The target is a bacterial CENP-V/GFA domain-containing protein.

Target sequence: MKIEGGCYCGDVRYESTGEPTAAIQCHCRECQYITGGNPNAIMIVPADGFRFTKGEPKAFARSDLERPVTRLFCPTCGTAIGTRTPNRPDSFIIKIGTLDDPSIYKPQAAIFTIDRQPFHHIPDGLPQFERRAG

Starting antibody Fv, with VH and VL each numbered sequentially: VH: QVQLQQSGPRLVRPSQTLSLTCAISGDSILNVDALWSWIRQSPSRGLEWLGRTYPFSPKANKYAVSVESRITVNPDTSRNQFTLQLNSVTPEDTALYYCAREGSFDGRNELEFYWGQGTLVTVSS VL: QSALTQPASVSGSPGQSITISCTGTSSDIGSSNYVHWYQQHPDKAPKVLLYEVNRRASGVSSRFSGSKSGNTASLTISGLQAEDQADYHCQSRSTTGRYVFGGGTKLTVL

All structures and changes in binding described here come from computation, not from experiment.

The first step combines three swaps: N to F at VH position 31, E to Y at VL position 52 and R to Q at VL position 55. VH N31 grazes target R132 and A133, while VL E52 and R55 form salt bridges with target R67 and E66, respectively. Predicted affinity falls. The variant cannot be placed reliably on the target, but giving up both charge pairs is a plausible cost.

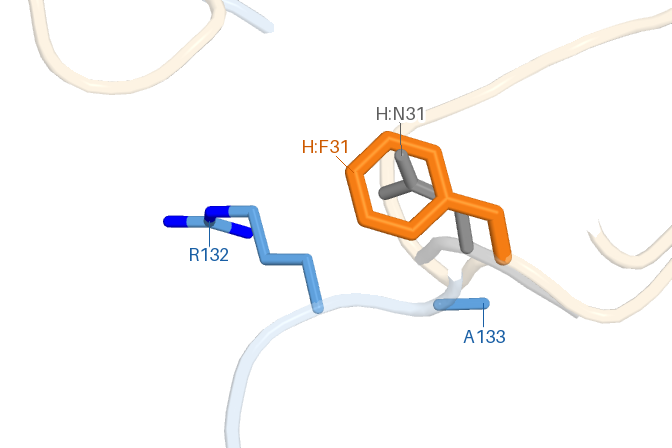
N to F at VH position 31 near target R132 and A133, with the old side chain gray, the new one orange and target residues blue. Each close-up shows one of several predicted models, with close polar atoms joined by dashes; the discussion ignores those that don't recur across predictions.

The next step swaps D to Y at VH position 33, where the aspartate lies against target R132 in a salt bridge. The variant is predicted to bind worse. Its pose is uncertain, though a neutral ring cannot replace the carboxylate's charge.

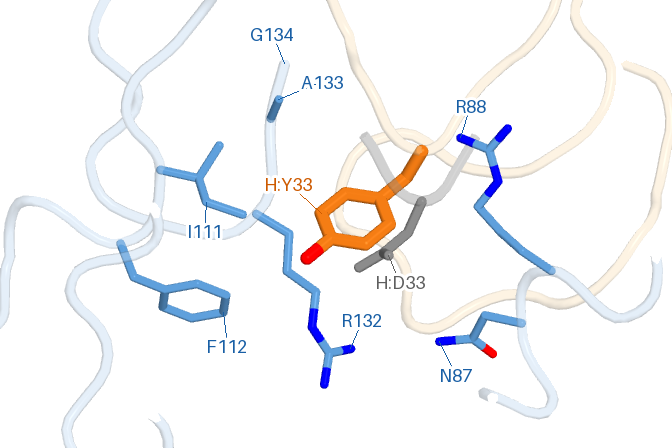
D to Y at VH position 33, with target R88, I111 and R132.

Another step joins D to E at VH position 33, R to P at VL position 93 and G to N at VL position 97. VH D33 pairs with target R132, and VL R93 with target D90, which VL G97 just brushes. The combination is computed to be unfavorable. No dependable structure emerges; the longer acid may fit poorly, or proline may distort CDR-L3.

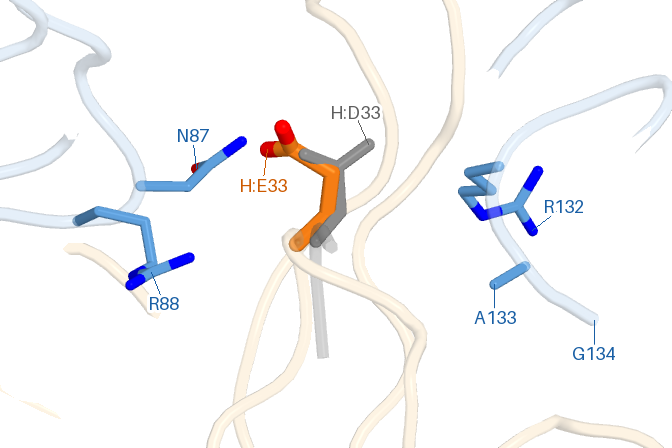
D to E at VH position 33, with target N87, R88 and R132.

In CDR-H2, F to V at VH position 56 replaces a ring that rests on target A22, I24, Q108 and A109, with a backbone hydrogen bond to Q108. This is expected to reduce affinity. The new contacts are unresolved, but valine is probably too small to cover this largely nonpolar patch.

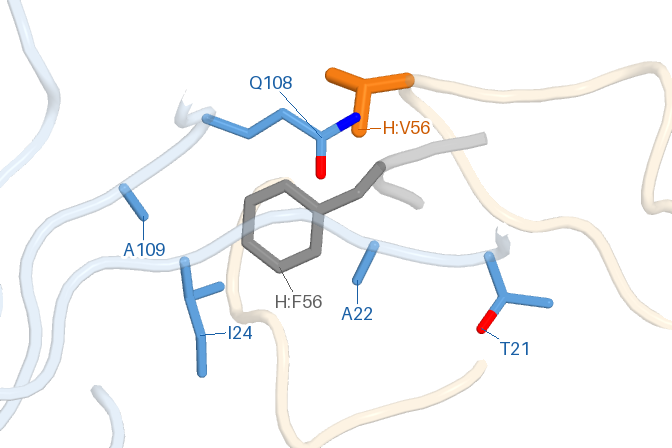
F to V at VH position 56, with target A22, I24, Q108 and A109.

E to R at VL position 52 reverses the charge of the salt-bridge partner of target R67. Predicted affinity falls. Repulsion between the arginines is a reasonable inference, although there is no firm pose to confirm it.

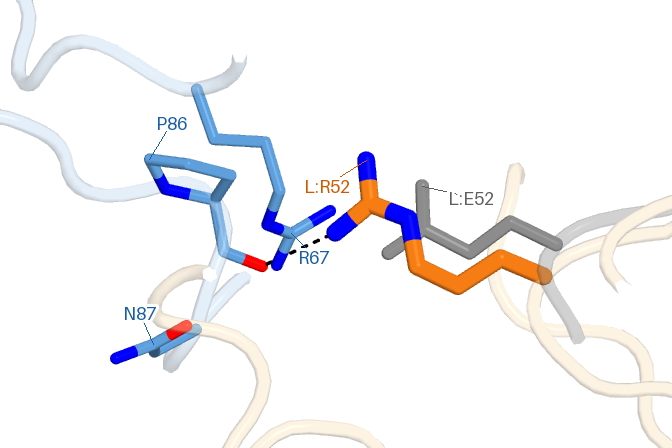
E to R at VL position 52, with target R67, P86 and N87.

Three VH swaps follow: V to F at position 32, D to E at position 33 and Y to N at position 54. V32 sits against target I24 and I111 and makes a backbone hydrogen bond to R88; D33 pairs with target R132, and Y54 leans on target T21. The variant is predicted to bind worse. Its geometry is unsettled, so crowding by phenylalanine is only one possible cause.

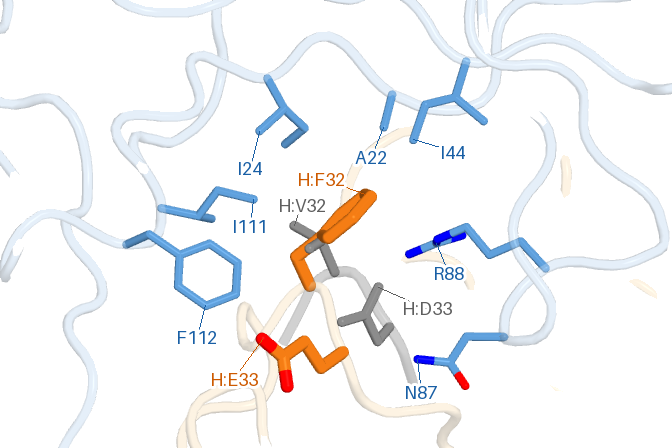
V to F at VH position 32 and D to E at VH position 33, with target I24, R88 and I111.

In CDR-H3, D to R at VH position 106 alters a residue in marginal contact with target R132. The swap is computed to be unfavorable. No clear pose results, but even a loosely placed acid may suit that arginine better than another positive charge.

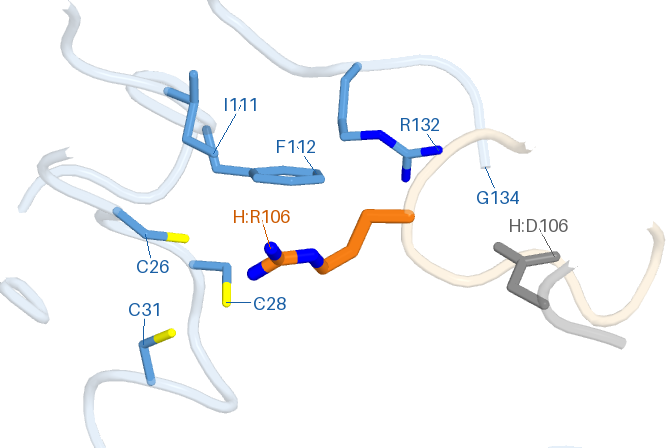
D to R at VH position 106, overlaid on the earlier pose, with target I111, F112 and R132.

The next step, all in VH, swaps N to V at position 31, D to Q at position 33 and S to N at position 104. D33 bridges to target R132, which N31 and S104 only skim, along with target A133 and N87, respectively. Predicted affinity falls. Neutralizing D33 is a likely contributor, though the contacts are uncertain and the swaps cannot be separated.

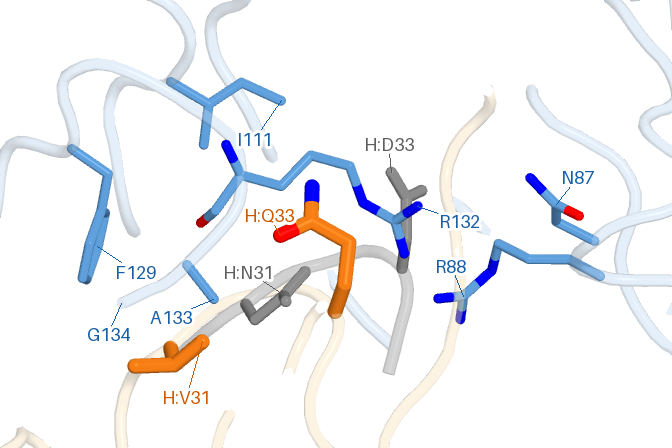
D to Q at VH position 33 and N to V at VH position 31, with target F129, R132 and A133.

N to Q at VH position 31 lengthens the amide lying at the edge of target R132 and A133. This is expected to reduce affinity. With no trustworthy pose, the contacts offer no explanation.

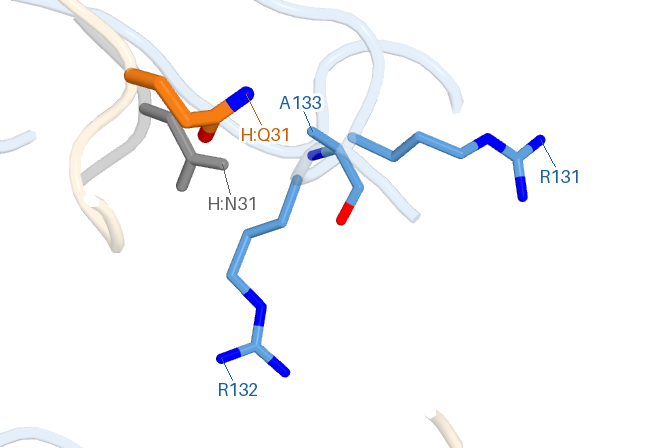
N to Q at VH position 31, with target R131, R132 and A133.

Still on the starting sequence, S to V at VH position 104 replaces a small hydroxyl side chain that scarcely reaches target N87 and R132. Predicted affinity rises, and this variant becomes the working design. Valine now nestles against N87, suggesting that its branched side chain fills space that serine leaves open.

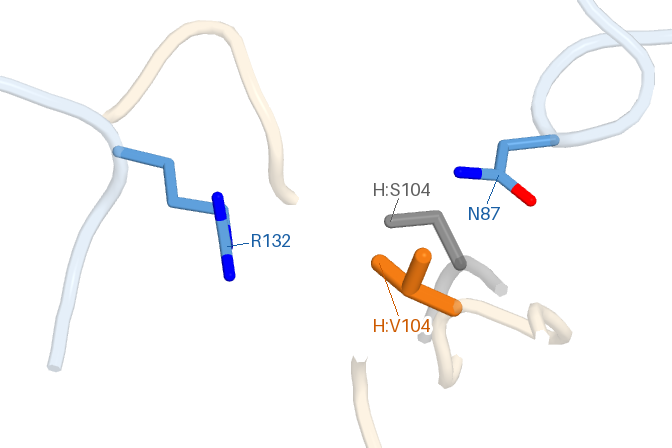
S to V at VH position 104, with target N87 and R132.

From there, one step makes L to S at VH position 30, V to Y at VH position 104 and T to Y at VL position 96. VH L30 and V104 lie against target F129 and N87, respectively, while VL T96 grazes target D48. The variant is predicted to bind far worse than the working design. Its placement is unreliable; serine may forfeit the hydrophobic contact, and either tyrosine may be too bulky.

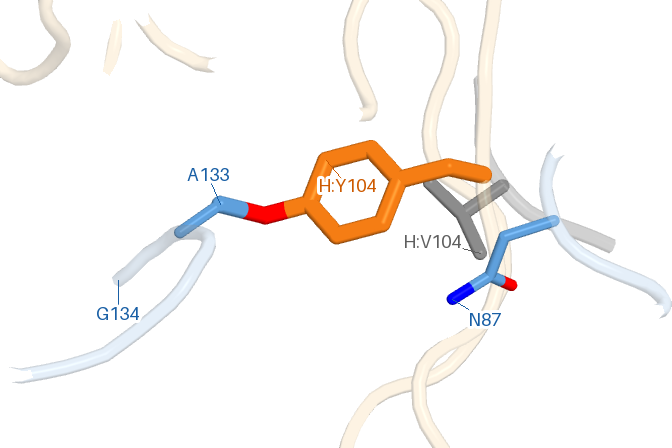
V to Y at VH position 104, with target N87, A133 and G134.

D to Y at VH position 33 is now applied to the working design, where the aspartate contacts target R132 without a modelled salt bridge. Predicted affinity falls steeply. Again no pose is secure, but the result suggests that a small acid suits this site even without a close ion pair.

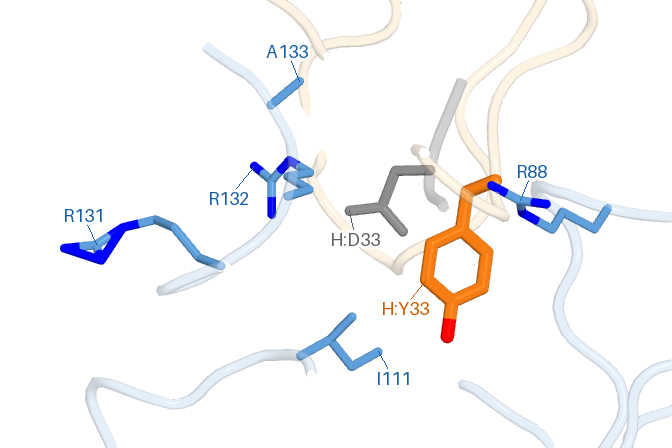
D to Y at VH position 33, overlaid on the earlier pose, with target R88, I111 and R132.

G to E at VH position 107 adds an acid where glycine lightly brushes target R67. Predicted affinity is essentially unchanged, and the swap is not kept. The glutamate finds no lasting partner, and contact with target N87 passes from VH V104 to VH F105, perhaps an even trade.

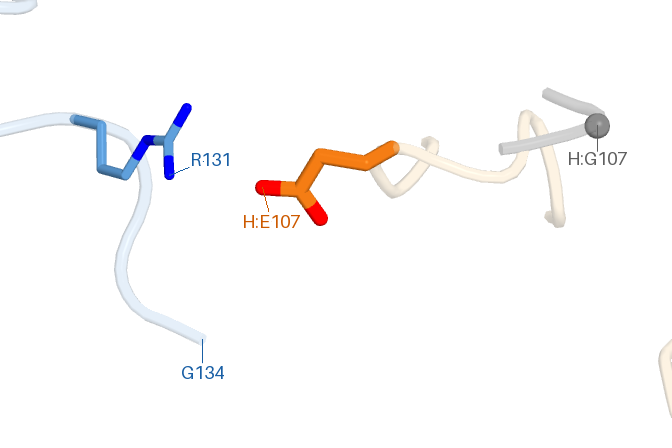
G to E at VH position 107, with the old binder overlaid on the new pose, near target R131 and G134.

S to N at VH position 57 changes a residue that hydrogen-bonds to the backbone of target P20 and rests on T21. The swap is expected to enhance affinity greatly and joins the working design. Asparagine keeps both contacts and adds a hydrogen bond to target E19, probably because its longer amide can reach two partners at once.

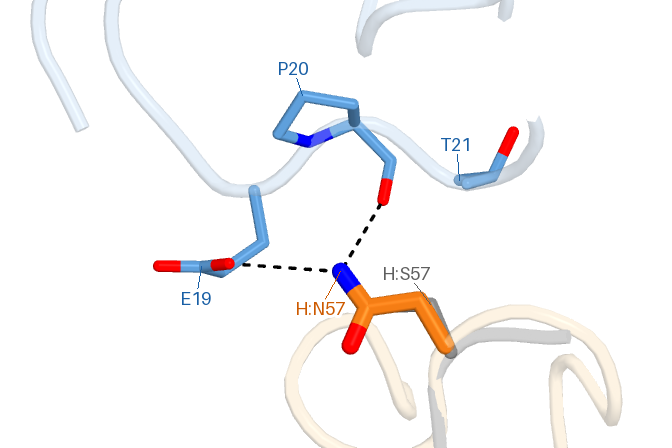
S to N at VH position 57, with target E19, P20 and T21.

The following step combines F to S at VH position 105, G to E at VH position 107 and R to L at VL position 93. In the working design, VH F105 lies against target R67 and N87, VH G107 has no stable contact, and VL R93 touches target P89, without its initial bridge to D90. The set is computed to be strongly favorable, and all three swaps are carried forward.

VL L93 covers target P89 and D90, VH S105 just reaches target R132, and VH E107 remains unpartnered. Elsewhere, VH R52 and Y54 gain contact with target D90, and VH N109 makes a backbone hydrogen bond to target R67. Trimming two large side chains may let neighboring loops settle closer, but no single swap can take the credit.

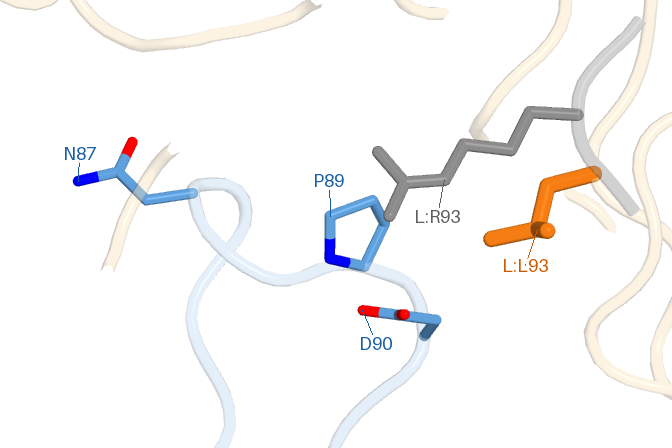
R to L at VL position 93, with target N87, P89 and D90.

Another step makes V to Q at VH position 104, Y to A at VL position 34 and E to R at VL position 52. VH V104 contacts target N87 and R132, VL Y34 lies over target P86 and P89, and VL E52 pairs with target R67. Predicted affinity falls sharply.

VH Q104 and VL A34 make only glancing contacts, and VL R52 has a backbone hydrogen bond to R67 in place of the salt bridge. The binder shifts: VH L30 leaves target F129, VH V32 loses target I24 and R88, and VH E107 approaches the like-charged target E30. New contacts, VH R108 with target F112 and VL S32 with target P89, apparently do not compensate.

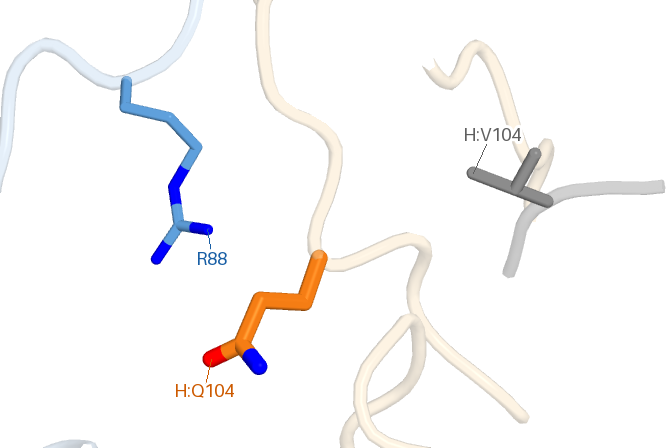
V to Q at VH position 104, with the old binder overlaid on the new pose, near target R88.

The best design overall carries VH N57, V104, S105 and E107 together with VL L93. Its interface is modelled with confidence, and it is predicted to bind far better than the start.

Final sequence: VH: QVQLQQSGPRLVRPSQTLSLTCAISGDSILNVDALWSWIRQSPSRGLEWLGRTYPFNPKANKYAVSVESRITVNPDTSRNQFTLQLNSVTPEDTALYYCAREGVSDERNELEFYWGQGTLVTVSS VL: QSALTQPASVSGSPGQSITISCTGTSSDIGSSNYVHWYQQHPDKAPKVLLYEVNRRASGVSSRFSGSKSGNTASLTISGLQAEDQADYHCQSLSTTGRYVFGGGTKLTVL

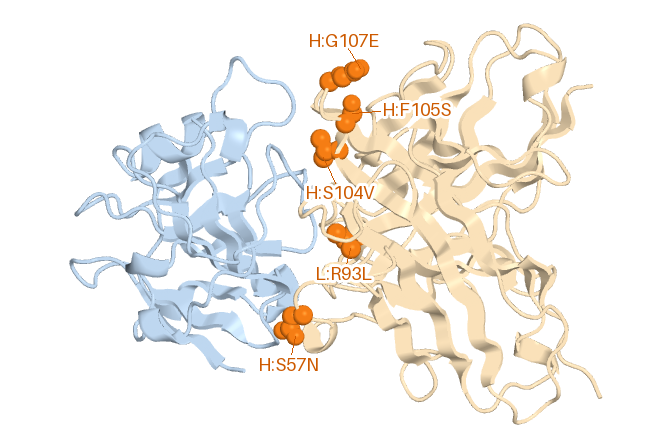
The whole final complex, with the target pale blue, the binder pale orange and side chains that differ from the start as orange spheres.

Against this target, the predictions favor nonpolar side chains of well-matched size: an aromatic ring at VH 56 over target A22, I24 and A109, and a compact valine at VH 104 against target N87 and R132. VH L30 on target F129, VH V32 on target I24 and I111, and VL Y34 and L93 around target P89 extend the packing, although the evidence for these comes from combined swaps, as it does for the small serine at VH 105.

Among polar groups, they favor an amide at VH 57 for target E19 and P20, aspartates at VH 33 and 106 for target R132, and an acid at VL 52 for target R67. In the final model, VL R55, VH R52 and VH K62 also pair with target E66, D90 and D48, respectively. The predictions argue against removing or reversing the acids that face the target's arginines, shrinking VH F56, or lengthening VH N31.